# An antibody Fv against bacilliredoxin STH2395 from *Symbiobacterium thermophilum*

Target sequence: MDLHMFVPDFQAMREELTRLGFEELRTAEEVQEKLPTAKGVTLLAINSMCGCAGGIARPAAALALRQVKPDHLMTVFAGQDKEATAAARALFPQYPPSSPSFAVLKDGQAVAMIPRSQIEGSDPQTVAQRIVEAVQAARG

Starting design: VH: QVQLQESGPGLVKPSETLSLTCTVSGFTMKYHAFHWVRQAPGKGLEWLGVIYVSGYTRYNTPFTSRLTISVDTSKNQFSLKLSSVTAADTAVYYCARNGDGGFDHWGQGTLVTVSS VL: EIVLTQSPDFQSVTPKEKVTITCRASQSVEQALHWYQQKPDQSPKLLIKHADTLESGIPSRFSGSGSGTDFTLTINSLEAEDAATYYCQQNFGRRWTFGQGTKLEIK

All structures and binding outcomes described here are computational estimates, and none has been measured.

## The heavy-chain loops and their light-chain partners

The first variant has threonine in place of H:Tyr52 and tryptophan in place of L:Ala32. (H: and L: mark the sequentially numbered heavy and light chains; target residues have no prefix.) The tyrosine lies against Gly51, Cys52, Gly55 and Ile56 and hydrogen-bonds to the Cys52 backbone, while the alanine touches Arg116. The variant ranks far worse than the start and has no reliable pose. Either the lost ring or crowding near Arg116 could be responsible.

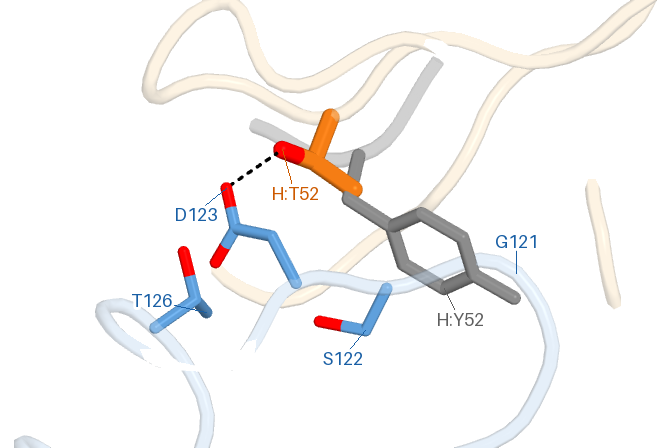
Threonine (orange) in place of H:Tyr52 (gray), with the old binder overlaid on the new pose and target residues Gly121, Ser122, Asp123 and Thr126 in blue. Throughout, dashed lines are the polar contacts of just the one model drawn; only those that persist from model to model count as bonds in the text.

Next comes isoleucine in place of H:Gly101, which grazes Glu120. The calculation strongly disfavors it and cannot place the antibody with confidence. The loop probably needs glycine's small size or backbone freedom.

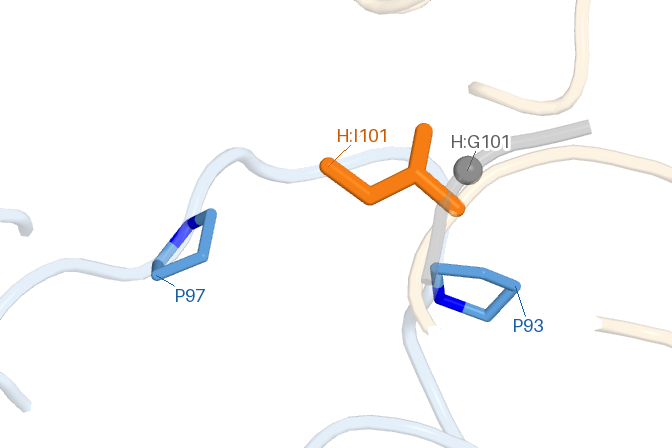
Isoleucine in place of H:Gly101, overlaid in the new pose near Pro93 and Pro97.

Another variant combines glycine in place of H:Asp100, serine in place of L:Glu30 and isoleucine in place of L:Trp96. The glutamate forms a salt bridge with Arg89, contacts Pro97 and Ser98, and hydrogen-bonds to Ser99; the other two skim the surface around Glu120. It ranks far lower, with no dependable pose. Losing the glutamate's network is a plausible cause, though not an isolated one.

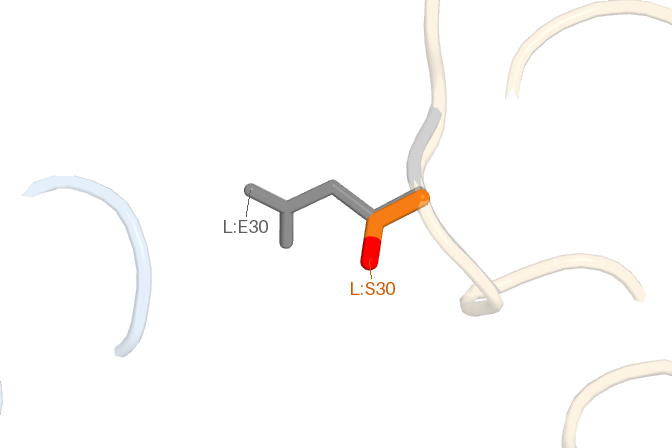
Serine in place of L:Glu30, overlaid in the new pose.

Tyrosine in place of H:Asp100 alters a residue that lightly touches Ser117, Glu120 and Gly121. The result is far inferior by the score, and its pose is uncertain. A bulky ring may not fit this loop.

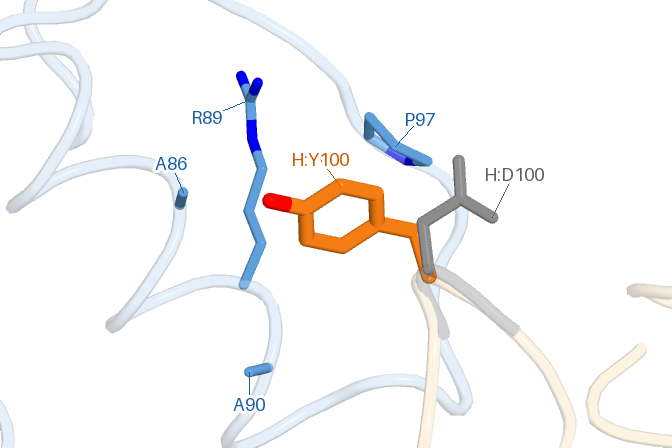
Tyrosine in place of H:Asp100, overlaid in the new pose near Arg89 and Pro97.

Serine in place of H:Tyr56 arrives with lysine in place of both H:Gly101 and L:Arg94. The tyrosine covers Gly51, Gly54 and Gly55, the glycine borders Glu120, and the arginine touches Met49 and pairs with Asp9. This variant ranks far worse and yields no trustworthy pose. Enlarging H:Gly101 is again suspect, as is uncovering the target's glycines.

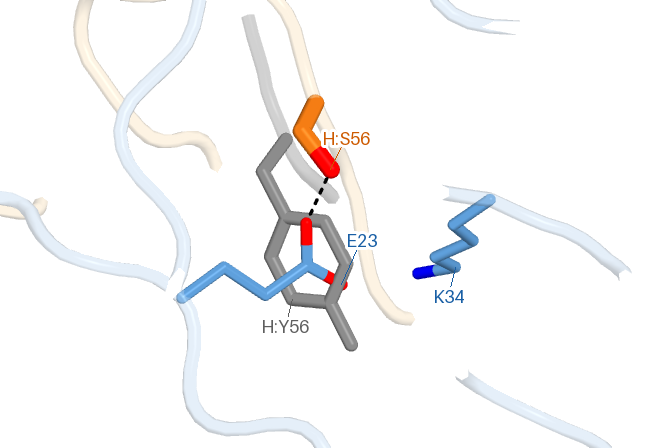
Serine in place of H:Tyr56, overlaid in the new pose near Glu23 and Lys34.

## The light chain at Arg116 and Met49

Still from the starting design, a variant introduces serine in place of L:Ala32, tyrosine in place of L:His50 and leucine in place of L:Arg94. The alanine contacts Arg116, the histidine Ser117, and the arginine Asp9 and Met49. The modelled interface improves, and all three mutations are carried forward. L:Ser32 hydrogen-bonds to Arg116, L:Tyr50 rests on Arg116 and Ser117 and bonds to Glu120, and L:Leu94 meets Pro8 and Met49. Together, new hydrogen bonds and nonpolar packing appear to outweigh the lost salt bridge.

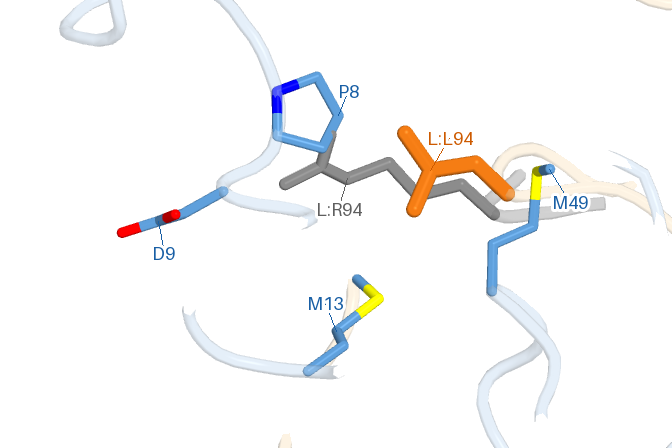
Leucine in place of L:Arg94, with Pro8, Asp9, Met13 and Met49.

The following variant has threonine in place of H:Asp100, which skims Ser117, Glu120 and Gly121, and arginine in place of L:Tyr50, which contacts Arg116, Ser117 and Glu120. It ranks about level with the best design so far and is not kept. Threonine makes the same faint contacts, arginine retains only Ser117, and L:Asn91 loses its bond to Glu120. New links from H:Lys30 to Asp123 and from H:Gly101 to Glu120 may compensate.

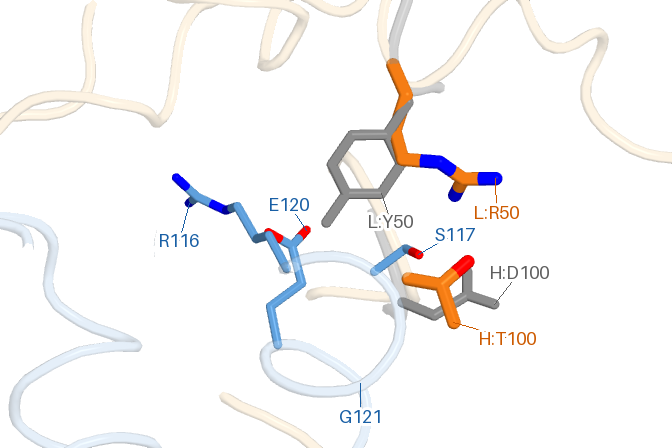
Arginine in place of L:Tyr50 and threonine in place of H:Asp100, with Arg116, Ser117 and Glu120.

## The target loop from Glu120 to Asp123

Arginine in place of H:Tyr31 is paired with glutamine in place of H:His32. In the best design so far, the tyrosine only brushes Gly121 and the histidine has no stable contact. The calculation favors the pair, which is retained. H:Arg31 lies against Asp123, and H:Gln32 hydrogen-bonds to the Gly121 backbone. A positive charge and an amide plausibly suit this acidic loop and its accessible backbone.

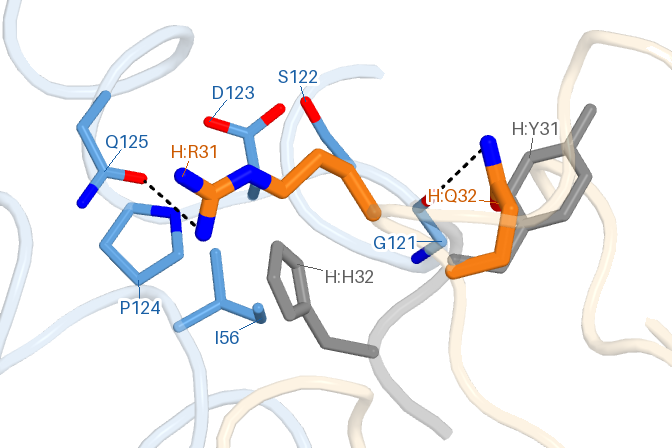
Arginine in place of H:Tyr31 and glutamine in place of H:His32, with Gly121, Ser122 and Asp123.

Tyrosine in place of H:Arg31 and histidine in place of L:Tyr50 change the partner of Asp123 and a partner of Arg116, Ser117 and Glu120. The modelled interface deteriorates sharply. H:Tyr31 touches Asp123 without complementing its charge, and L:His50 reaches only Ser117. Because the L:Arg50 variant tolerates similar losses, the missing positive charge may matter, but the two mutations are not separated.

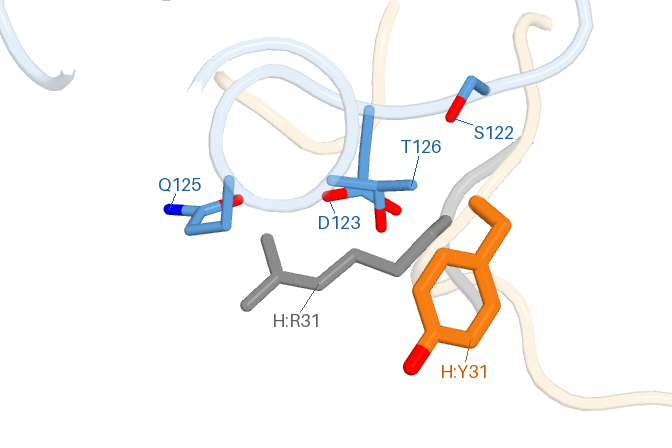
Tyrosine in place of H:Arg31, with Ser122, Asp123 and Thr126.

Histidine in place of H:Asn98 changes a residue that lies against Glu120 and hydrogen-bonds to it. The variant ranks lower. Histidine preserves both interactions, and although L:Tyr50 slips off Arg116, the contacts offer no clear explanation.

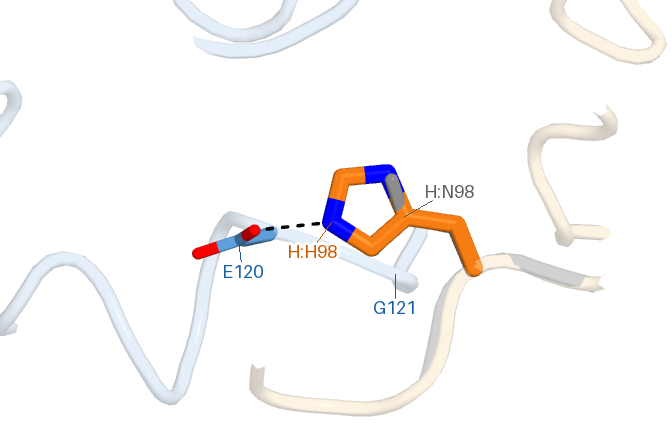
Histidine in place of H:Asn98, with Glu120 and Gly121.

A further variant carries serine in place of H:Arg31, arginine in place of H:Gly102 and aspartate in place of L:Ser32. H:Arg31 contacts Asp123, the glycine grazes Glu120, and L:Ser32 now only brushes Ser99 and Arg116. The combination is strongly disfavored, and no credible pose emerges. A long side chain may distort the glycine-rich loop, though the other mutations could contribute.

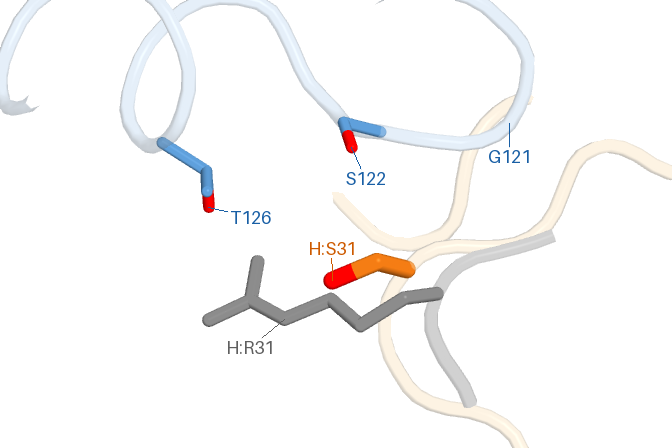
Serine in place of H:Arg31, overlaid in the new pose near Gly121, Ser122 and Thr126.

## Around the target's glycines

Phenylalanine in place of H:Tyr56 accompanies tyrosine in place of L:Phe92. The heavy-chain ring covers Gly51, Gly54 and Gly55, while the light-chain ring loosely meets Gly79 and nearby residues. The ranking is essentially unchanged, and neither mutation is adopted. H:Phe56 covers the same glycines and L:Tyr92 bonds to the Gly79 backbone, suggesting that the hydroxyl of H:Tyr56 matters little.

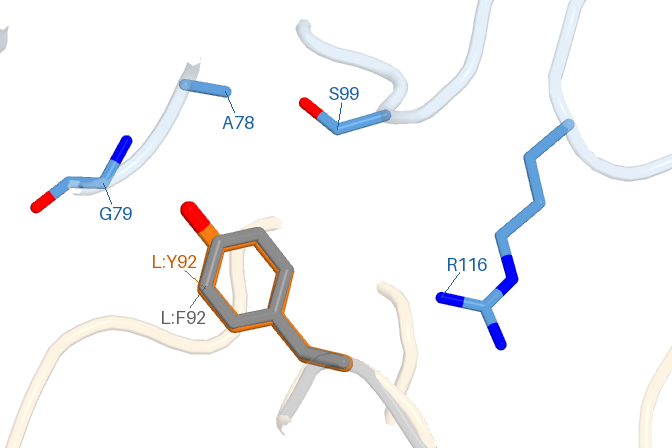
Tyrosine in place of L:Phe92, with Ala78, Gly79, Ser99 and Arg116.

The next variant has histidine in place of H:Gly99 and threonine in place of L:Asn91. The glycine skims Glu120 and Gly121, and the asparagine hydrogen-bonds to both Arg116 and Glu120. It ranks far lower. H:His99 gains a backbone bond to Gly121, while L:Thr91 holds Arg116 but loses Glu120. That bond also disappears in the tolerated L:Arg50 variant, so replacing the glycine may account for part of the penalty.

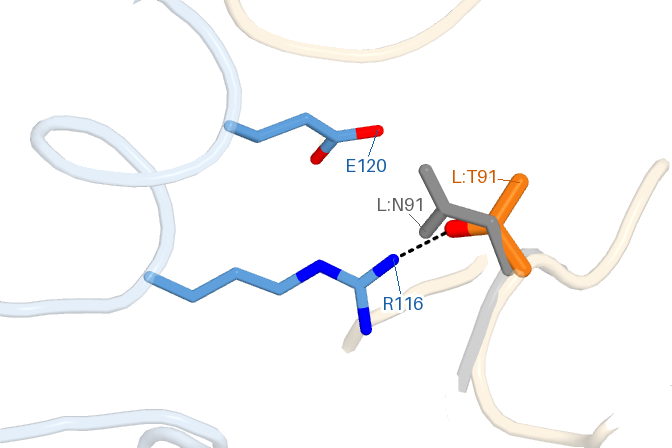
Threonine in place of L:Asn91, with Arg116 and Glu120.

Serine in place of H:Tyr56, the ring over Gly51, Gly54 and Gly55, is now tested alone. By the score it is far inferior. Serine scarcely reaches Gly55, and H:Tyr52 loses its own packing there. Glycines leave a flat stretch of helix exposed, which a broad ring can presumably cover and a short side chain cannot.

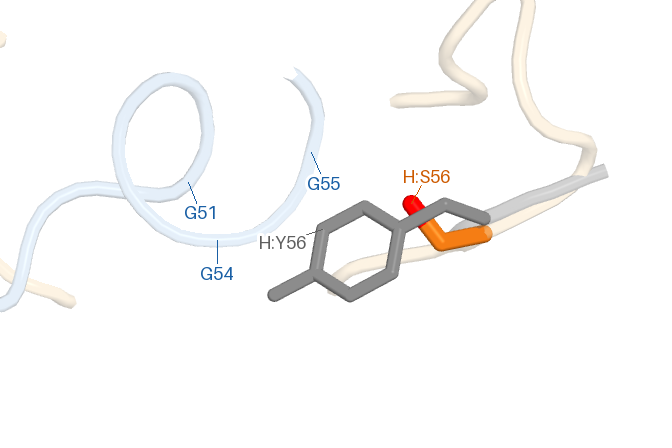
Serine in place of H:Tyr56, with Gly51, Gly54 and Gly55.

## The margins of the interface

Histidine in place of H:Arg58 comes with threonine in place of L:Arg95. The heavy-chain arginine sits near the target's own Arg58, and the light-chain one makes no lasting contact. The variant ranks slightly higher and is carried forward. H:His58 lightly touches Met49 and Gly51, and L:Thr95 remains out of contact. Elsewhere, H:Arg31 gains a salt bridge with Asp123 and H:Gly102 a backbone bond to Glu120. Reduced repulsion between positive charges may contribute.

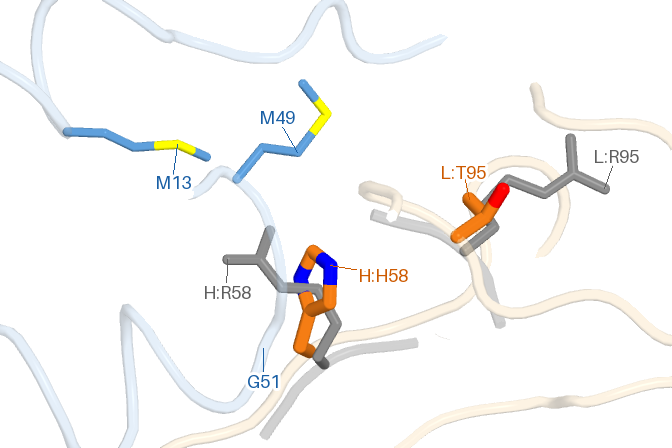
Histidine in place of H:Arg58 and threonine in place of L:Arg95, with Met13, Met49 and Gly51.

Leucine in place of H:Phe103 alters a residue with no persistent target contact. The modelled interface improves slightly, and the mutation is kept. Leucine also stays clear of the target, but H:Gly99 gains a backbone bond to Gly121 while H:Asn98 loses its packing against Glu120. The effect is probably indirect, through the shape of the loop.

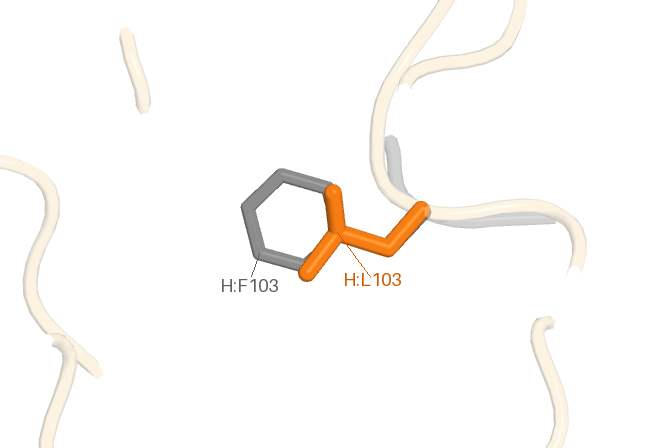
Leucine in place of H:Phe103.

## The interface as a whole

This last variant is the best overall, ranking far above the start with a confidently predicted interface. It carries H:Arg31, H:Gln32, H:His58, H:Leu103, L:Ser32, L:Tyr50, L:Leu94 and L:Thr95.

Final design: VH: QVQLQESGPGLVKPSETLSLTCTVSGFTMKRQAFHWVRQAPGKGLEWLGVIYVSGYTHYNTPFTSRLTISVDTSKNQFSLKLSSVTAADTAVYYCARNGDGGLDHWGQGTLVTVSS VL: EIVLTQSPDFQSVTPKEKVTITCRASQSVEQSLHWYQQKPDQSPKLLIKYADTLESGIPSRFSGSGSGTDFTLTINSLEAEDAATYYCQQNFGLTWTFGQGTKLEIK

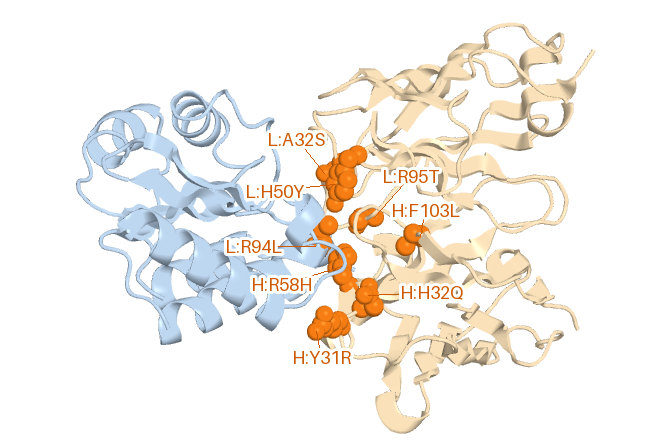
The final complex, with the target pale blue, the binder pale orange and the side chains that differ from the start as orange spheres.

The predictions favor aromatic rings over the target helix from Gly51 to Ile56, most clearly at H:56 and probably at H:52. Around Arg116 and Glu120 they favor hydrogen-bonding partners, namely H:Asn98, L:Asn91 and L:Tyr50. The best models also pair H:Arg31 with Asp123, H:Gln32 with the Gly121 backbone, L:Glu30 with Arg89 and Ser99, and the nonpolar L:Leu94 with Pro8 and Met49, although most of this evidence comes from combined mutations.

The calculation disfavors shrinking the rings over the helix, histidine at H:98 and tyrosine at H:100. Every variant that puts a large side chain at H:Gly99, H:Gly101 or H:Gly102 ranks far worse, with only H:Gly101 tested alone. The predictions thus favor keeping those residues small, probably so that the loop's backbone can approach Glu120 and Gly121.